Our target was the Gsl2998 protein from Cyanophyceae, or possibly one domain of it: MATIHFEAEGTTAYVMDGTILRDAMLEKRIDLYKGMAKVLNCGGVGQCGTCIVDILSGIEHCSERTPVEDQKLRKKPATYRLACQTLVNGEVRVRSKP

And here is the antibody Fv we started from: VH: QVQLQESGAELVRPGASVKLSCKASGYDITLYYMNWVKQRPGQGLEWIGNILPLLGTINYNQKFKDKATLTVDKSSNTAYIQLSSPTSEDSAVYYCTRDDEEGDYWGQGTTLTVSA VL: DIQLTQSPALMSASPGEKVTMTCSASSSVDEVYWYQQKPRSSPKPWIYLTSNLASGVPARFSGSGSGTSYSLTISSMEAEDAATYYCQQGDASYTTFGGGTKLELK

The two are predicted to dock like this:
Amino acid sequence: MATIHFEAEGTTAYVMDGTILRDAMLEKRIDLYKGMAKVLNCGGVGQCGTCIVDILSGIEHCSERTPVEDQKLRKKPATYRLACQTLVNGEVRVRSKP
Amino acid sequence: QVQLQESGAELVRPGASVKLSCKASGYDITLYYMNWVKQRPGQGLEWIGNILPLLGTINYNQKFKDKATLTVDKSSNTAYIQLSSPTSEDSAVYYCTRDDEEGDYWGQGTTLTVSA
Amino acid sequence: DIQLTQSPALMSASPGEKVTMTCSASSSVDEVYWYQQKPRSSPKPWIYLTSNLASGVPARFSGSGSGTSYSLTISSMEAEDAATYYCQQGDASYTTFGGGTKLELK
């Protein structure tokens, strides 16, 4: 059981361990993409780098960073993840579109 | 404001291990990659490696894997590069730099001179 | 391992001339970054994400490119633009710089 707290929205998702963060956010209708990325995103494969979130707490419950994330987030804070590349295995607190 | 203050110039003999420092202010050093870059006199920039303390990640350019050791002291907000068995090839300016998409932060550079 | 080759290594331009220098990657990359360095100074961020000017960079500068071919252009050379310019690419595990283009005032 994983618990995902959405900081800005004040809501919580209860999902199975190993759930892709992007999928949980879309199911809860969390606004994941800024501007043109709402229509020009890569659909969750990591190629565009637009599904950025900030892991406010529980980063140890997230899967390891992927090579795509190493490429796309090199110049971003260590707590930033791509939602499409992040599996959640416990309690986390997340801020969308940081 | 973010600032990176590097240690002063060093003059060392070959083989005498040396440790250069980069003190960060204006942010928590554990949250961003800190890179080290070498520049020999009149030469280009060479990436040595980086460290991301929050995740325990250290990456090295293969050329420097047996030469450089990167560490961070969280309590003093300071990054270090240690150079083993220095030779004249290690004489250079060493920069620390924190990645930032719109504009990296660079230290002023530390000149290391290795001479007999 | 992706190598960046900058051309030319050395060039000169008179005030008012258009300047273009190139950065070629040995295989496709997503973005490049450009840095300006003057003697006895640290490199300065100049262009980020291929085409965006860093803070304080004059509007006469521009960046463009994709895939393996990138360029930095100065629409009208000014004396203060004499410097060495480096391109950079990479991810967190491996970062490379080009060899630099030294731009001198003619």

The site lay mostly along the target's stretch from E64 to T79, part helix and part loop. Notice the basic run R74, K75 and K76, followed by the small, nonpolar P77 and A78. I'll number each chain sequentially and mark antibody residues VH or VL, so unmarked residues belong to the target. Every structure and outcome here was computed, and none was measured.

The first design combined VH T57R in CDR-H2 with VH D100A in CDR-H3. The threonine had made no lasting contact, and the aspartate had only grazed K75. For binding to the target, the pair was predicted to be beneficial, and both mutations were carried forward. VH R57 formed a salt bridge with D70 and a hydrogen bond to the R65 backbone, while VH A100 still only grazed K75. VH L55 also settled against A78, although VL Q88 and VL A92 lost hydrogen bonds. The arginine's reach is a tempting explanation, but the two mutations were never tested separately.

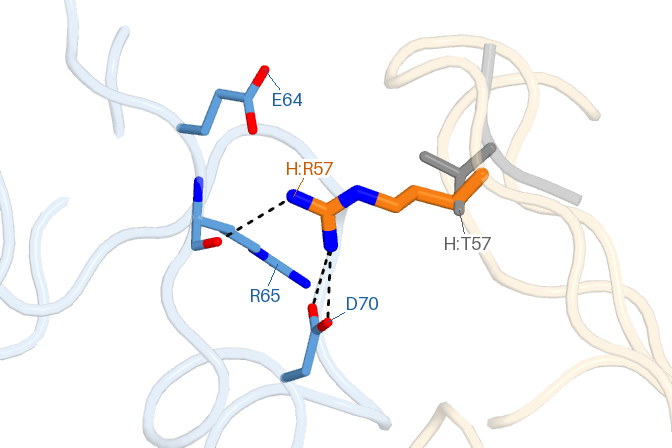
VH T57R near E64, R65 and D70, with the old side chain gray, the new one orange and target residues blue. These views use one predicted model apiece and draw its polar contacts as dashes; only those that persist from model to model count as bonds in the text.

Next came VH Y33V in CDR-H1, where the tyrosine had brushed D70 and R74. Under this mutation, predicted affinity moved downward from the best design so far, so it was dropped. The valine kept no consistent contact, and VH L55 came away from A78, though VL A92 regained its backbone bond to D70. Perhaps the ring filled space that supported its neighbors.

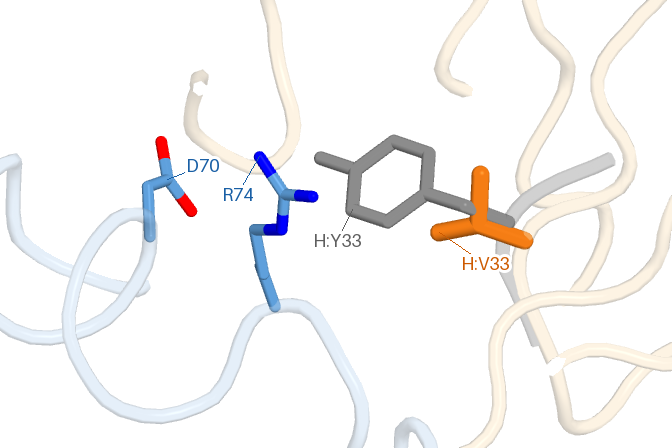
VH Y33V with the target's D70 and R74.

In the same loop, VH L31V replaced a leucine that had bonded to A78, backbone to backbone. With valine present, the binder's grip was expected to hold about steady, and the leucine stayed. The hydrogen bond survived, as you might expect of one that uses no side-chain atoms.

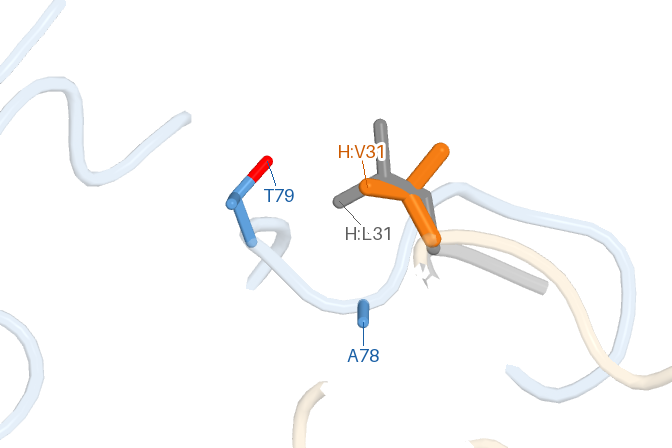
VH L31V beside the target's A78 and T79.

What about VH L31H, a polar ring at that same backbone contact with A78? The model suggested that it left affinity about where it was, and it wasn't adopted. The bond again persisted, so the side chain here seemed to have some freedom.

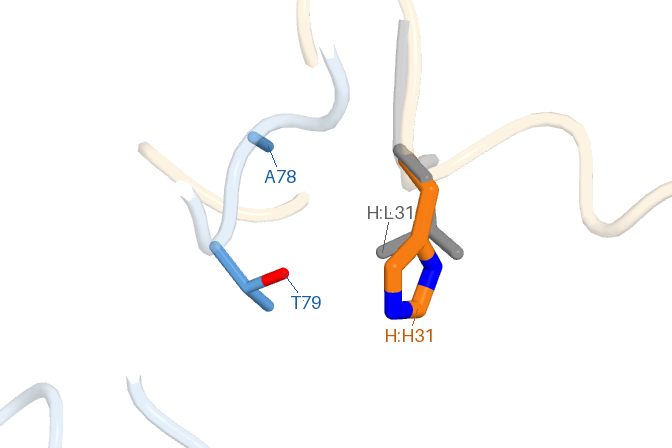
VH L31H beside the target's A78 and T79.

The next design paired VH L31E with VH L54Q in CDR-H2. One leucine had supplied that backbone bond, and the other had rested against A78. Given both mutations, the model expected diminished binding, and neither was kept. Both contacts remained, so they don't explain the loss. Polar groups may have been poorly suited to the surface around A78, but we can't say which mutation was responsible.

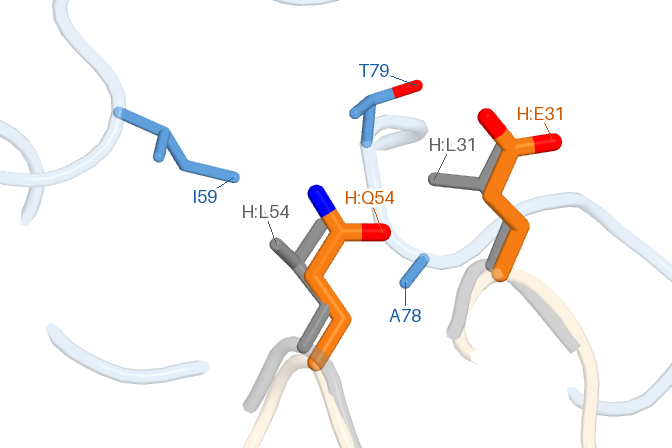
VH L31E and VH L54Q with the target's I59, A78 and T79.

VH R57Y then replaced the arginine that had engaged D70 and the R65 backbone. For predicted binding, this was largely inconsequential, and the arginine stayed. Tyrosine lost the salt bridge but kept the backbone hydrogen bond and leaned against R65, while VH L55 reached I59. Extra packing may have made up for the missing charge pair.

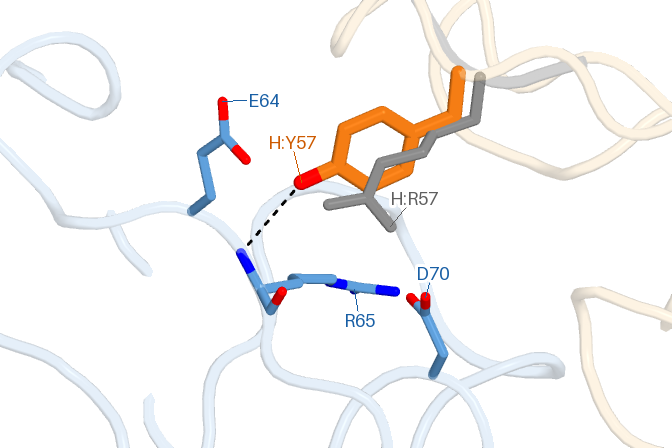
VH R57Y with the target's E64, R65 and D70.

Now consider VH Y32I in CDR-H1 together with VL D30N in CDR-L1. The tyrosine had lain across K76 and P77, and the aspartate had hydrogen-bonded to Q71. Under these mutations, computed affinity moved downward, and both were discarded. Isoleucine touched P77 but no longer K76, and asparagine only skimmed Q71. Either loss could have mattered.

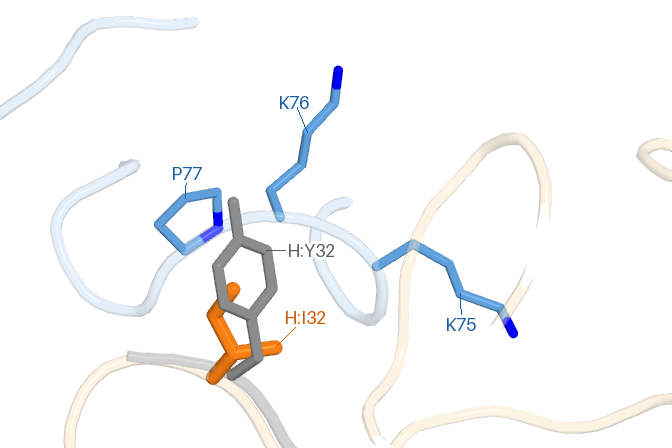
VH Y32I with the target's K75, K76 and P77.

VH Y32V changed that tyrosine alone, with its contacts to K76 and P77. With valine present, the binder's hold was predicted to loosen sharply, so the tyrosine remained. Like isoleucine, valine reached only P77. An aromatic ring can cover both a proline and the hydrocarbon stem of a lysine, and these shorter, branched side chains apparently could not.

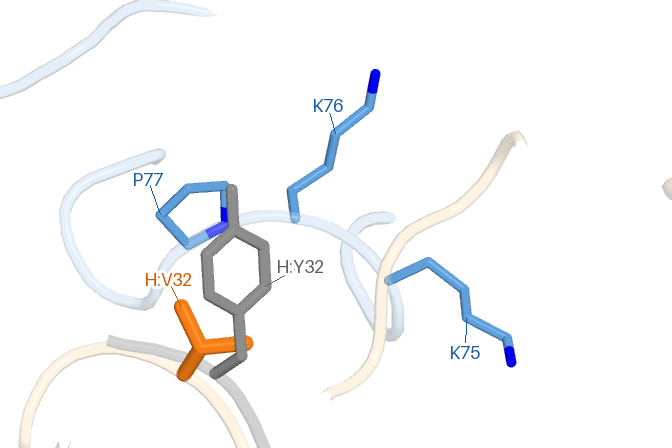
VH Y32V with the target's K75, K76 and P77.

Over in CDR-H3, VH D99E lengthened an acid that, in the best design so far, had rested against K75. The model suggested that this left affinity higher than before, and the mutation was carried forward. Glutamate kept the K75 contact and added a salt bridge with R74, probably thanks to its extra methylene. Nearby, VH Y33 gained a hydrogen bond to D70, VH Y32 met K75 and VH L31 met P77. The gain came despite VH D104 losing its salt bridge with K75 and VL D30 its bond to Q71.

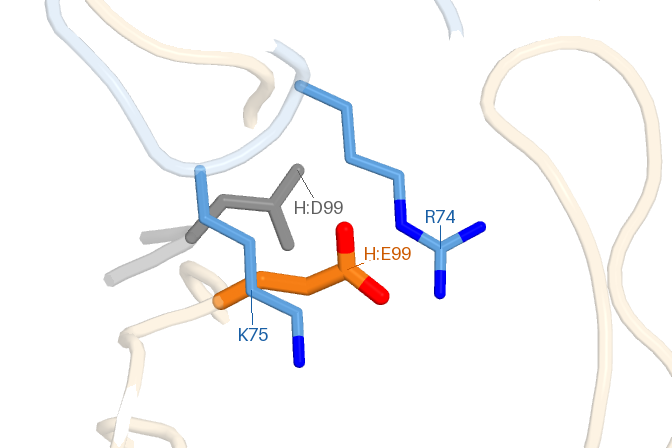
VH D99E with the target's R74 and K75.

In CDR-L3, VL G90F replaced a glycine whose backbone had hydrogen-bonded to R74. Given this mutation, the model expected improved binding, and this became the best design so far. The ring lay against R74 and K75 in place of that bond. VL A92 now touched P67 and bonded to R74 through its backbone, and VH D104 recovered its salt bridge. Some contacts went, including the hydrogen bond from VL Y33 to K75. The likely benefit was covering long basic side chains where glycine had offered no surface.

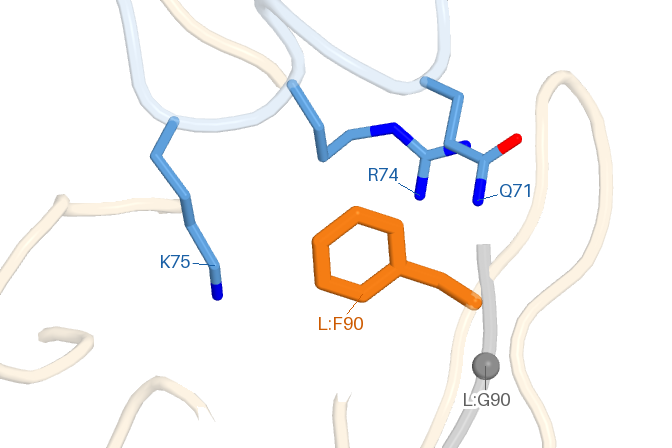
VL G90F with the target's Q71, R74 and K75.

The following design combined VH Y32E, at the tyrosine spanning K76 and P77, with VH L52T, at a CDR-H2 leucine against A78. For binding, the pair was predicted to be very harmful, and it was dropped. Glutamate touched P77 but made no salt bridge with K76, and threonine hardly reached A78. VL A92 also shifted from P67 and R74 toward D70. This fitted the idea that VH position 32 needed its ring, although the threonine may have shared the blame.

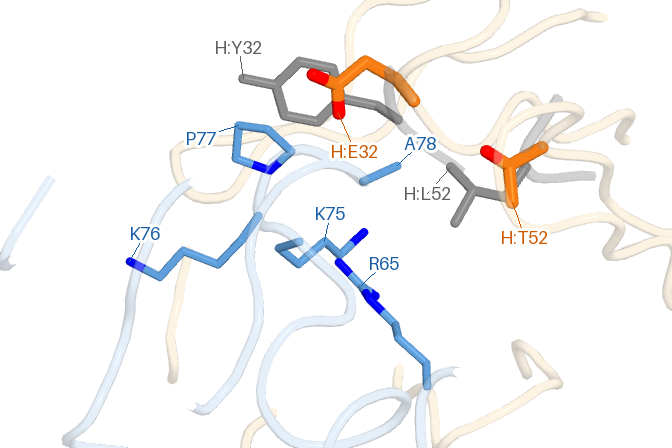
VH Y32E and VH L52T with the target's R65, K75, K76, P77 and A78.

VL D91G removed a CDR-L3 side chain from a residue whose backbone had bonded to R74. Under this mutation, predicted affinity hardly moved, and the aspartate stayed. Glycine kept the bond, although VL A92 lost its own to R74. The acidic group evidently contributed little.

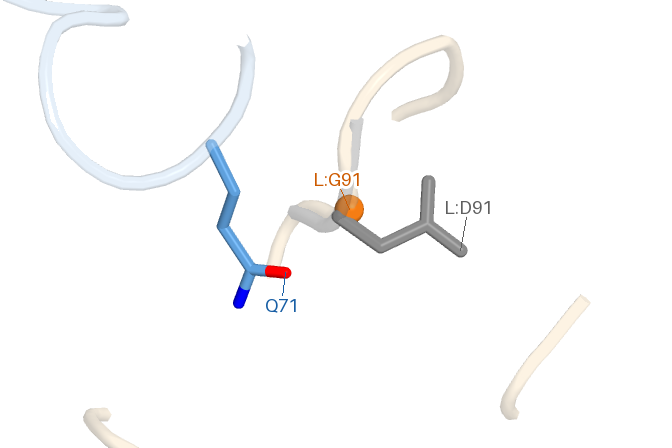
VL D91G near the target's Q71.

VH I58L altered a CDR-H2 residue that had no persistent contact with the target. With leucine present, the grip was expected to stay much the same, and it wasn't adopted. Leucine made no lasting contact either, which probably explains the indifference.

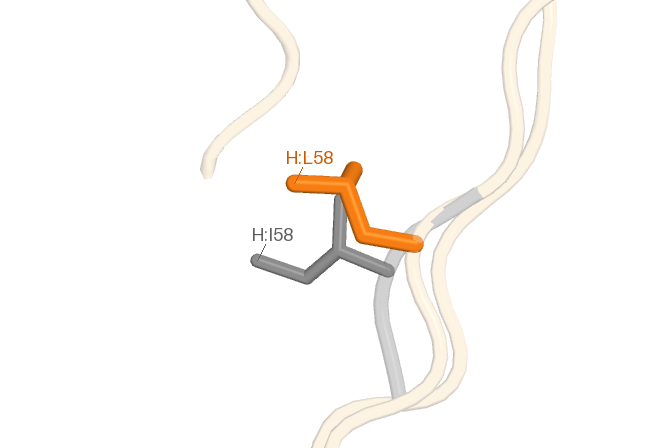
VH I58L, with no target residue close enough to be drawn.

Back in CDR-H3, VH D104H replaced the aspartate that had formed a salt bridge with K75. The model suggested that this left affinity lower than before, so the aspartate was retained. Histidine made no stable contact, and both VH E99 and VL F90 lost their packing against K75. New contacts by VH L31, VH L55 and VL Y33 didn't compensate. The acid may have held the lysine in place for its other partners.

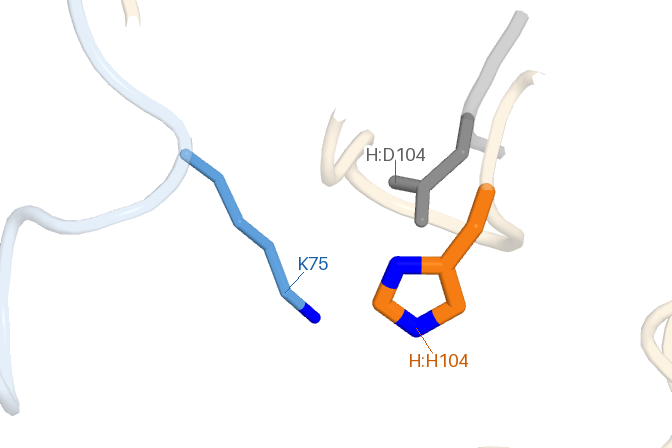
VH D104H with the target's K75.

VL S93A changed a CDR-L3 serine that had lightly touched R74. Given alanine, the model expected essentially unaltered binding, and the serine stayed. Alanine met D70 and made a backbone hydrogen bond to R74, so here added contacts brought no clear predicted gain.

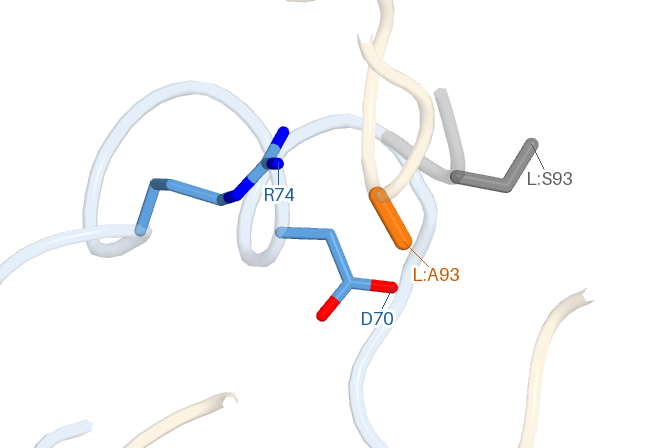
VL S93A with the target's D70 and R74.

Next door, VL A92K replaced the alanine that had touched P67 and bonded to R74 through its backbone. For predicted binding, this made little difference, and it wasn't kept. Lysine preserved both contacts and added a backbone bond to Q71, which VL F90 now touched as well. It formed no salt bridge with D70, so its charge may have gone unused.

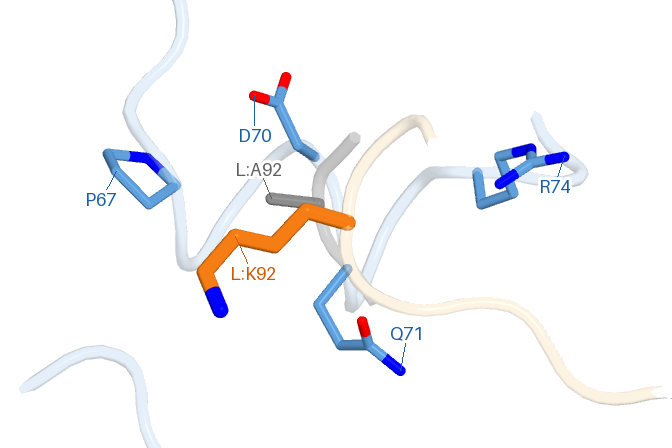
VL A92K with the target's P67, D70, Q71 and R74.

So the best design overall carried VH T57R, VH D99E, VH D100A and VL G90F. It was predicted to bind far better than the starting antibody, with a confidently modelled interface.

Here is its sequence: VH: QVQLQESGAELVRPGASVKLSCKASGYDITLYYMNWVKQRPGQGLEWIGNILPLLGRINYNQKFKDKATLTVDKSSNTAYIQLSSPTSEDSAVYYCTREAEEGDYWGQGTTLTVSA VL: DIQLTQSPALMSASPGEKVTMTCSASSSVDEVYWYQQKPRSSPKPWIYLTSNLASGVPARFSGSGSGTSYSLTISSMEAEDAATYYCQQFDASYTTFGGGTKLELK

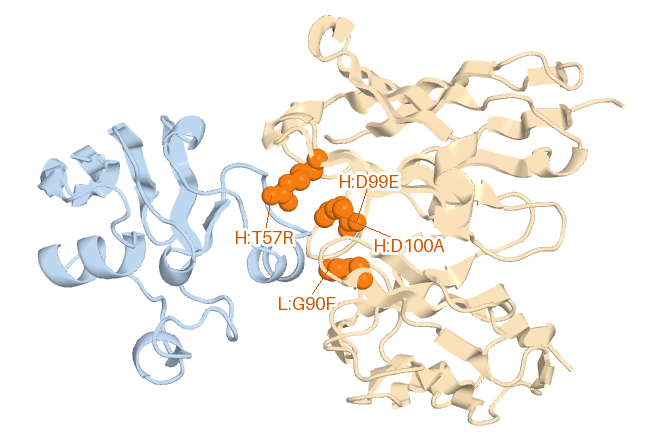
The whole final complex, with the target pale blue, the binder pale orange and side chains that differ from the start as orange spheres.

What, then, did this target want? The predictions favored meeting its basic run with both acids and aromatic rings. Glutamate at VH 99 bridged R74 and K75, and aspartate at VH 104 paired with K75. VH E101 paired with K76, though it was never varied. The favored rings were tyrosine at VH 32 across K76 and P77, tyrosine at VH 33 by R74, and phenylalanine at VL 90 against R74 and K75.

Beyond that core, the predictions favored a side chain at VH 57 able to hydrogen-bond to the R65 backbone, with arginine and tyrosine about equal. They also favored keeping the VH leucines at 52 and 54 against A78, though that evidence came only from paired mutations. VH 31, VH 58 and VL 91 to 93 tolerated the single substitutions tried. The things to avoid were shrinking the CDR-H1 tyrosines, removing the acid at VH 104, and assuming that a basic target will welcome an acid just anywhere.